The starting design was a 126-residue nanobody modelled against an antibiotic biosynthesis monooxygenase from Micrococcales.

Target sequence: MTTNKCRVIAIFTPKPELFSEVKDLLTVITPEVYKEPGCELYQLHESVDGQLVFVETWTTREDWVFHGTQDPVARIQAGIAGKLETDVVVMEMYETDAL

Starting nanobody: QVQLQESGGGLVQAGGSLRLSCAASGGISSIASMAWFRQAPGKAREFAAGIVLLLGITDYEDSVKGRFTISRDNAKNTMYLQMNSLKPEDTAVYYCAAVALGKFRPLREIKDDDYWGKGTQVTVSS

Predicted starting complex, target first:
Amino acid sequence: MTTNKCRVIAIFTPKPELFSEVKDLLTVITPEVYKEPGCELYQLHESVDGQLVFVETWTTREDWVFHGTQDPVARIQAGIAGKLETDVVVMEMYETDAL
Amino acid sequence: QVQLQESGGGLVQAGGSLRLSCAASGGISSIASMAWFRQAPGKAREFAAGIVLLLGITDYEDSVKGRFTISRDNAKNTMYLQMNSLKPEDTAVYYCAAVALGKFRPLREIKDDDYWGKGTQVTVSS
């Protein structure tokens, strides 16, 4: 039985005029997340269509749940209020048996 | 100041379903996370299900996993608990709880000084 790590895609779509502000916030927060237990990958990407995307790997789902209640996420929630076109899109994913 | 009001409790036969609601006055935007706790007679209050509102991250106690589904409707400032395949051991007072934005708690460890509703009774008959 293999341990199947918790993989996450989190997509932020800032209002265009606020894109740089949201990007700066998410960038500043990233190092704090790497200090959290089970954080194996937490990497911000910028799409060509004006979205900011975290690609994440957590050792366990419980580590990801814990992350969701910690200071970095609360700072994101406070800092993005009113600045996004849509709600954050979050996909929780697990590797399939296909190699 | 956030106030929480539960509804949807009642009497149901084993195998049945109920949907609990928790309406938050004072705006869901001031809340980081919400959860349902339950307390059976003579027992300690126990975590059942919780949700991190920004990310939609959910957590469930093992005994309810696969039967209960927590969800939110941010437009209505309301959290829901869909309870399916109910068993007599699910009989309890169910409390809605919430943690304010900027105050950080693990979902299972919401404290007395956070926000709590007055509870709604769920009774599952054999």

Residues are numbered sequentially along each chain, not by an antibody scheme. All structures and effects on binding here are computed predictions, not measurements.

The nanobody sat on a mostly helical surface. In CDR2, V52 lay against target G68, L54 against target I76, Q77 and I80, L55 against target V73 and V90, and I57 against target W64 and V65. Binder D59 also touched target V65, and T58 hydrogen-bonded to target R61. In CDR1, I31 made a backbone hydrogen bond to target Q77. From CDR3, L101 met target Q77 and A78, F104 met target D71 and A74, and L107 met target T69.

This was the first working design, the one that each candidate modified and was compared with until something replaced it.

## Candidate 1: I57F and D59L

The predicted effect of I57F with D59L on binding was strongly negative. Both original residues had rested on target V65, with I57 also reaching target W64, and the candidate had no reliable pose. A phenyl ring may have been too bulky there, but either mutation could have been responsible.

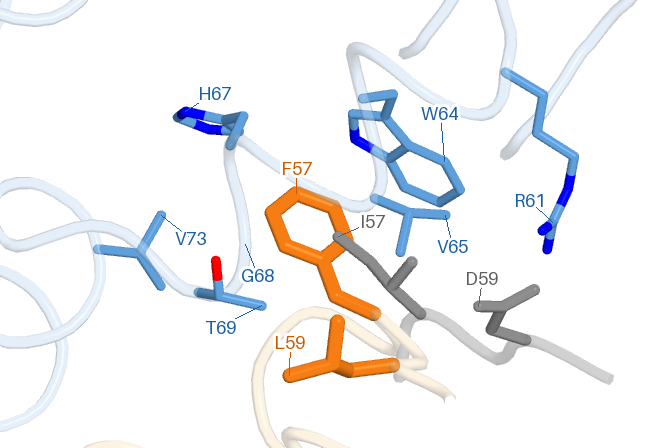
I57F and D59L near target W64 and V65, with old side chains gray, new ones orange and target residues blue. Each close-up shows one of several predicted models, with close polar atoms joined by dashes; the description keeps to bonds found in a majority of the models.

## Candidate 2: L54E

With L54E applied, predicted binding fell sharply, and the model could not place the nanobody with confidence. Leucine had lain against target I76, Q77 and I80. A carboxylate is costly to pull out of water, and this largely nonpolar patch probably offered little in return.

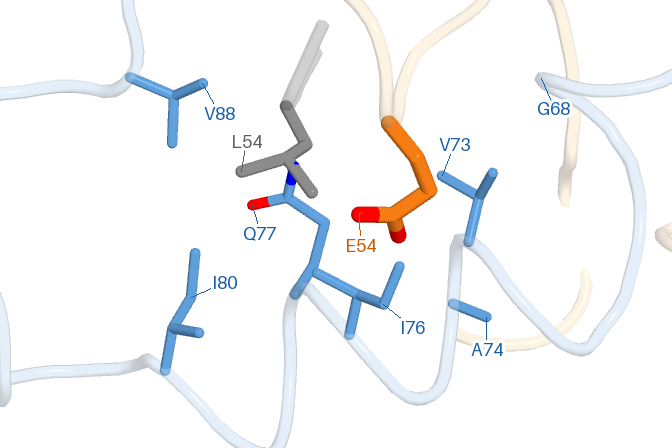
L54E beside target I76, Q77 and I80.

## Candidate 3: I31F and L55K

The computed outlook for I31F with L55K was very poor. No dependable complex emerged. Binder I31 had bonded to target Q77 through its backbone, which phenylalanine could in principle also do, whereas L55K put a charge where leucine had met target V73 and V90. That makes lysine a plausible suspect, though it was never tested alone.

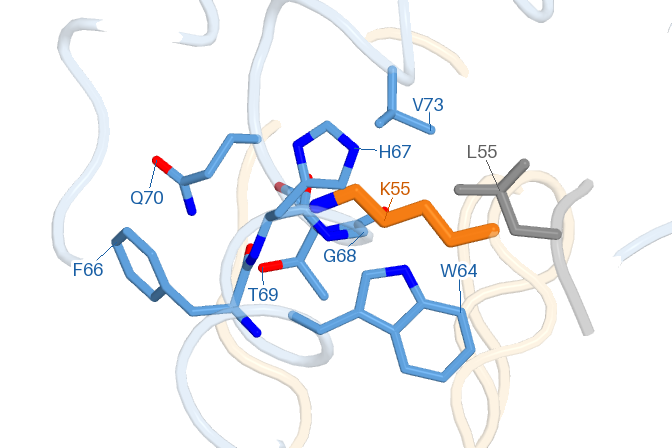
L55K with target W64 and V73 among the surrounding residues.

## Candidate 4: A32E and V52H

A32E with V52H greatly weakened predicted binding and left the pose uncertain. Binder A32 had only grazed target Q77, while V52 had sat on target G68. The pair brought a charge and a polar ring in place of two small nonpolar groups, and their effects could not be separated.

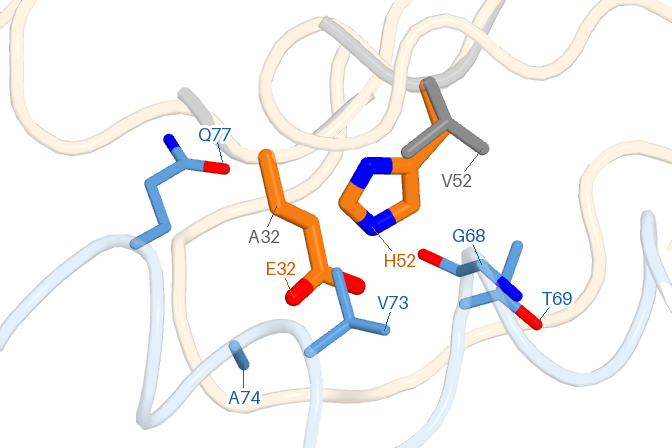
A32E and V52H near target G68, T69 and Q77.

## Candidate 5: V52Y

V52Y left predicted binding about level with the working design. Tyrosine leaned on target T69 instead of G68, and binder F104 also gained contact with T69. Meanwhile binder L54, L55 and D59 lost touch with target I80, V90 and V65, respectively. The ring was accommodated, but gains and losses apparently cancelled, and the starting design stayed in place.

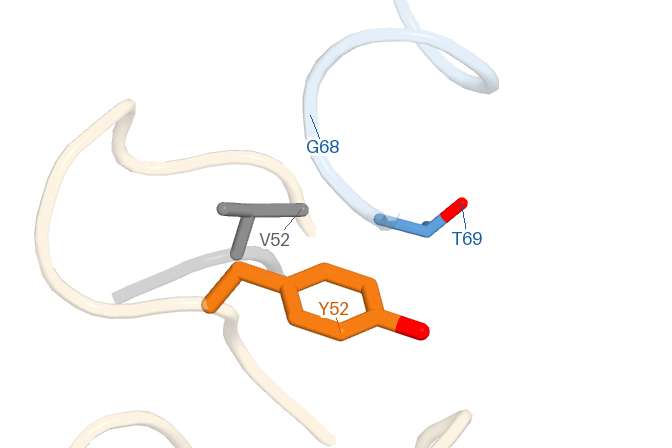
V52Y beside target G68 and T69.

## Candidate 6: D59Y

Against D59Y, the working design was predicted to be by far the better binder. Aspartate had touched target V65, and tyrosine gave no credible pose. Both candidates that replaced D59 had now fared badly, perhaps because a small or acidic side chain suits the neighborhood of target R61, though no salt bridge was seen.

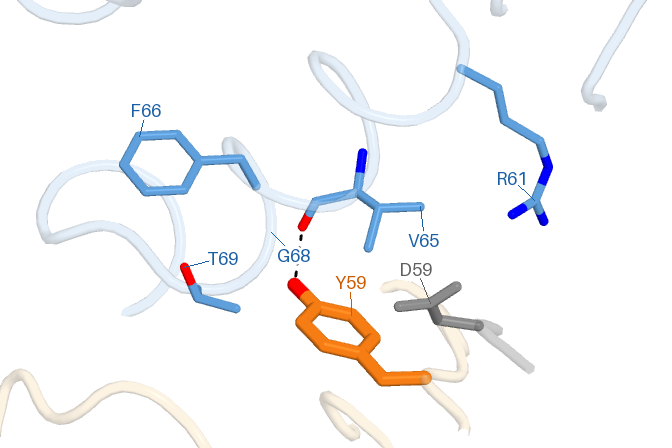
D59Y near target R61 and V65.

## Candidate 7: L54K

The modelled effect of L54K on binding was severely negative, again without a settled pose. Lysine did no better than glutamate at replacing leucine against target I76, Q77 and I80. Since both signs of charge failed, the patch seemed to need a nonpolar partner.

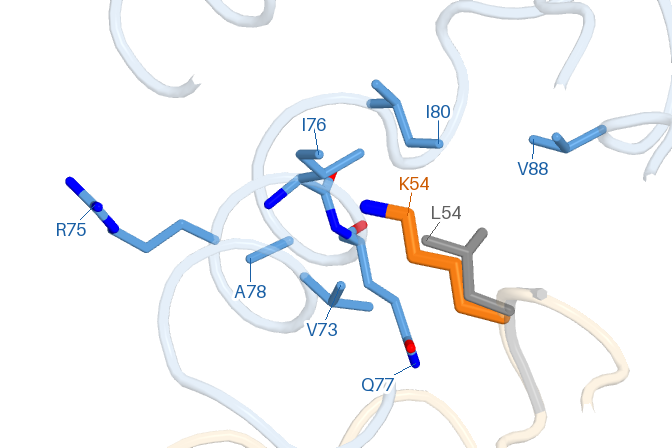
L54K among target I76, Q77 and I80.

## Candidate 8: V52I

When V52I was applied, predicted binding rose substantially. Valine had touched only target G68, whereas isoleucine spanned V65, G68 and T69. Glycine leaves a hollow on a helix surface, and one extra carbon probably filled it better than either valine or the much larger tyrosine. The gain came even though binder L54, D59 and L107 lost their respective contacts with target I80, V65 and T69. This candidate became the working design.

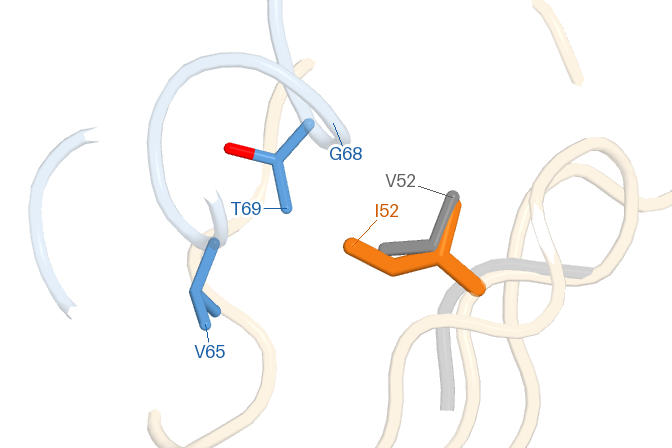
V52I against target V65, G68 and T69.

## Candidate 9: A32Q

The predicted binding outlook for A32Q was positive. Alanine had hardly reached target Q77, but the longer glutamine settled against target T69. It probably turned an underused CDR1 position into a useful contact without adding charge. A32Q joined V52I in the working design.

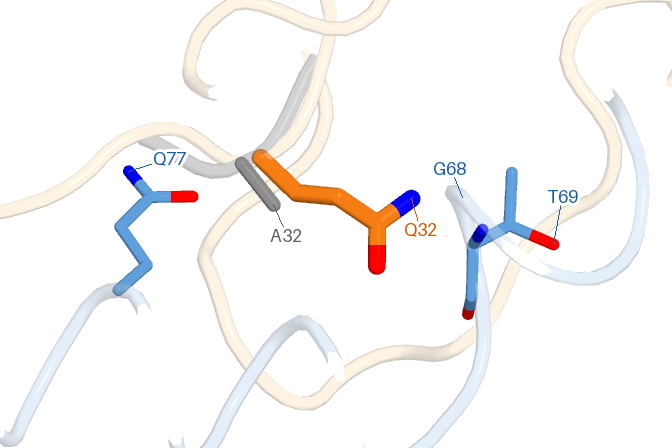
A32Q near target G68, T69 and Q77.

## Candidate 10: L101I

L101I weakened modelled binding and was not kept. In the working design, leucine covered target A74, Q77 and A78, while isoleucine reached only the first two. The two side chains have the same atoms, but isoleucine branches closer to the backbone, so shape was the likely issue.

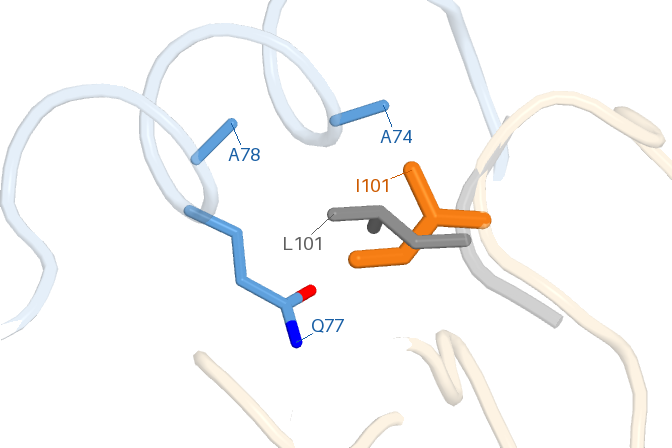
L101I facing target A74, Q77 and A78.

## Candidate 11: L54V and I57N

L54V with I57N put predicted binding far below the working design, with no trustworthy pose. One mutation shortened the side chain against target I76 and Q77, and the other placed a polar amide where isoleucine had met target W64 and V65. Either could have undermined the hydrophobic grip of CDR2.

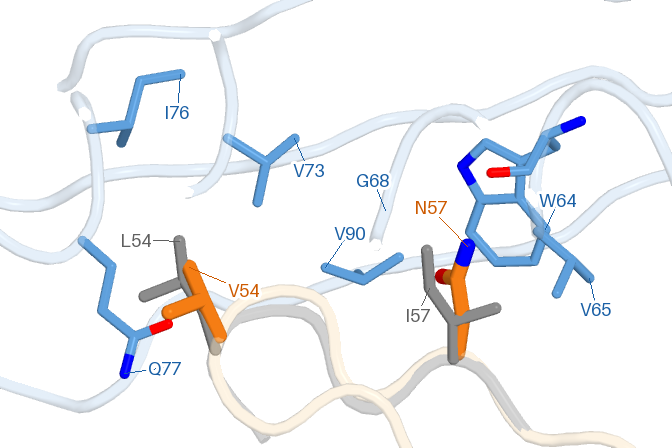
L54V and I57N with target W64, V65, I76 and Q77.

## Candidate 12: L54P

The working design was expected to bind far better than the L54P candidate, which the model could not position reliably. Proline is uncharged, but it lacks the reach that leucine had toward target I76 and Q77, and it constrains the backbone. Avoiding charge was evidently not enough here.

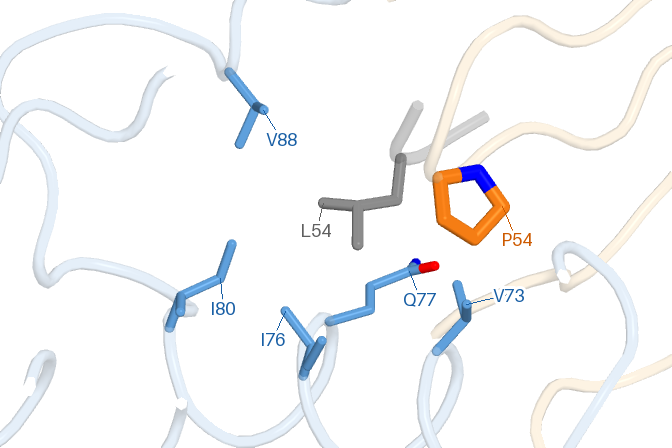
L54P near target I76, Q77 and I80.

## Candidate 13: R105N

The computed effect of R105N on binding was neutral. Arginine and asparagine each merely brushed target T69, so this CDR3 side chain seemed to contribute little. The working design retained R105.

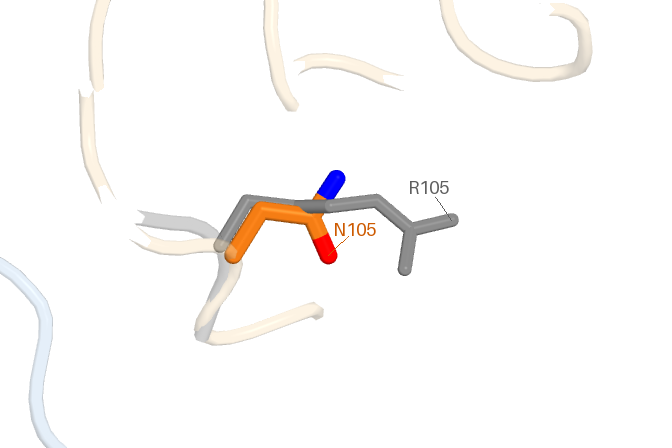
R105N, with no target residue close enough to be drawn.

## Candidate 14: S33A and F104G

With S33A and F104G applied, predicted binding went up. Binder position 33 had no consistent target contact before or after. F104 had rested on target Q70 and D71, and glycine instead made a backbone hydrogen bond to Q70. Binder Q32 gained hydrogen bonds to the backbone of target G68, T69 and Q70, while I52 lost target V65 and L101 lost target A78.

Removing the ring may have let the glutamine amide reach that backbone, but S33A lay right beside Q32, so neither mutation could take the credit alone. Both entered the working design.

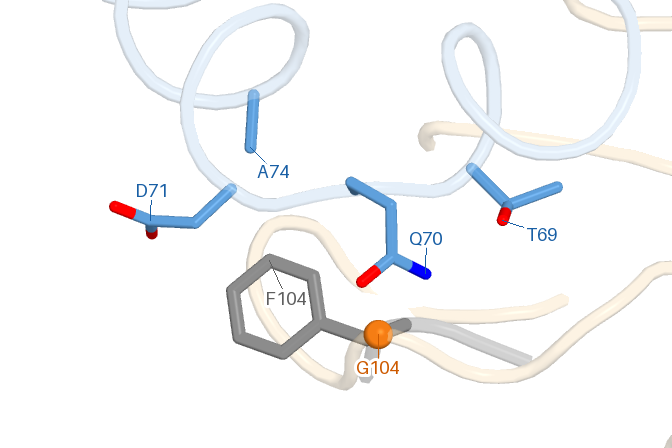
F104G beside target T69, Q70 and D71.

## Candidate 15: G102Y

The modelled binding outlook for G102Y was neutral. Glycine had skimmed target D71 and A74, and tyrosine lay against target T69 instead. The added contact brought no clear benefit, so G102 stayed.

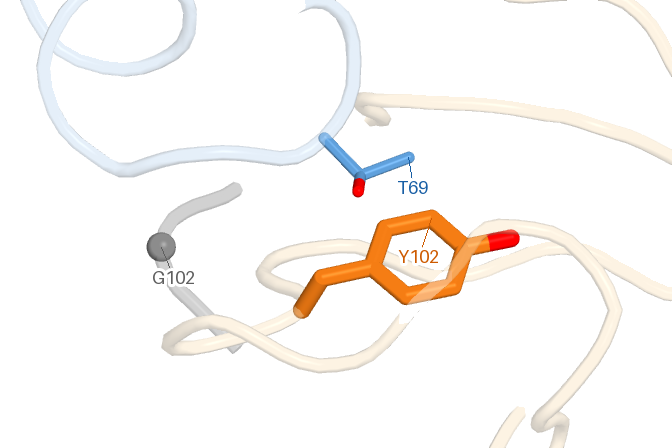
G102Y next to target T69.

## Candidate 16: L101F

L101F weakened predicted binding and was set aside. Phenylalanine kept target A74 and Q77 and recovered A78, and binder R105 gained a backbone hydrogen bond to target T69. However, binder I52 lost its contact with T69. The ring may have shifted the fit, though the contacts did not clearly explain the decline. As with isoleucine, another hydrophobic shape did not match leucine.

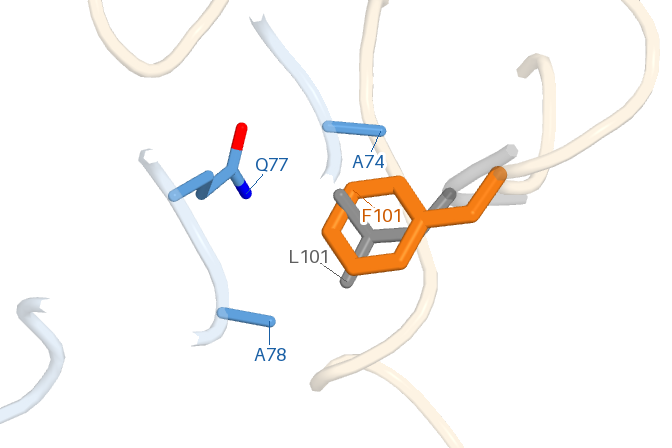
L101F facing target A74, Q77 and A78.

## The resulting design

The best design was candidate 14, carrying A32Q, S33A, V52I and F104G. It had a confidently modelled interface and was predicted to bind far better than the start.

Final nanobody: QVQLQESGGGLVQAGGSLRLSCAASGGISSIQAMAWFRQAPGKAREFAAGIILLLGITDYEDSVKGRFTISRDNAKNTMYLQMNSLKPEDTAVYYCAAVALGKGRPLREIKDDDYWGKGTQVTVSS

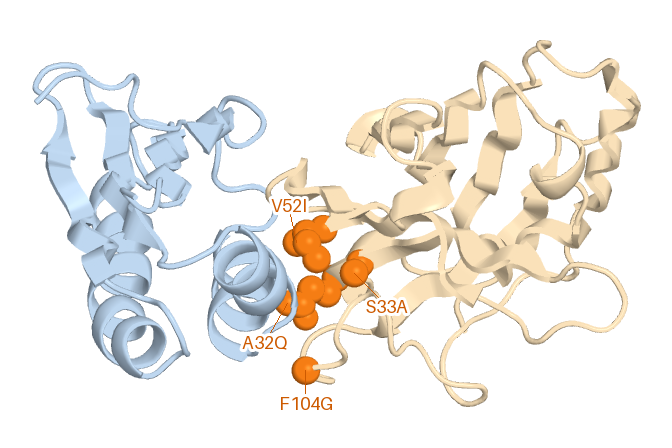
The whole final complex, with the target pale blue, the binder pale orange and the side chains that differ from the start as orange spheres.

## What this target wants

The predictions favored a hydrophobic CDR2 shaped to the helical surface. Isoleucine at binder position 52, over target G68 and T69, gave the one large gain. L54 met target I76, Q77 and V88, L55 met V73 and V90, and I57 met W64 and V65. In CDR3, leucine was preferred at 101, against target A74 and Q77, and P106 rested on target F66.

Around this core, the predictions favored neutral hydrogen bonding: binder Q32 to the backbone of target G68 through Q70, and the backbones of binder I31, T58 and G104 to target Q77, R61 and Q70, respectively. G104 was supported only together with A33.

They disfavored charge or proline at binder position 54, tyrosine in place of D59, and isoleucine or phenylalanine at 101. Changes at 55 and 57 also fared badly, though only in paired mutations. Added aromatic rings never improved predicted binding, so a close fit appeared to matter more than size.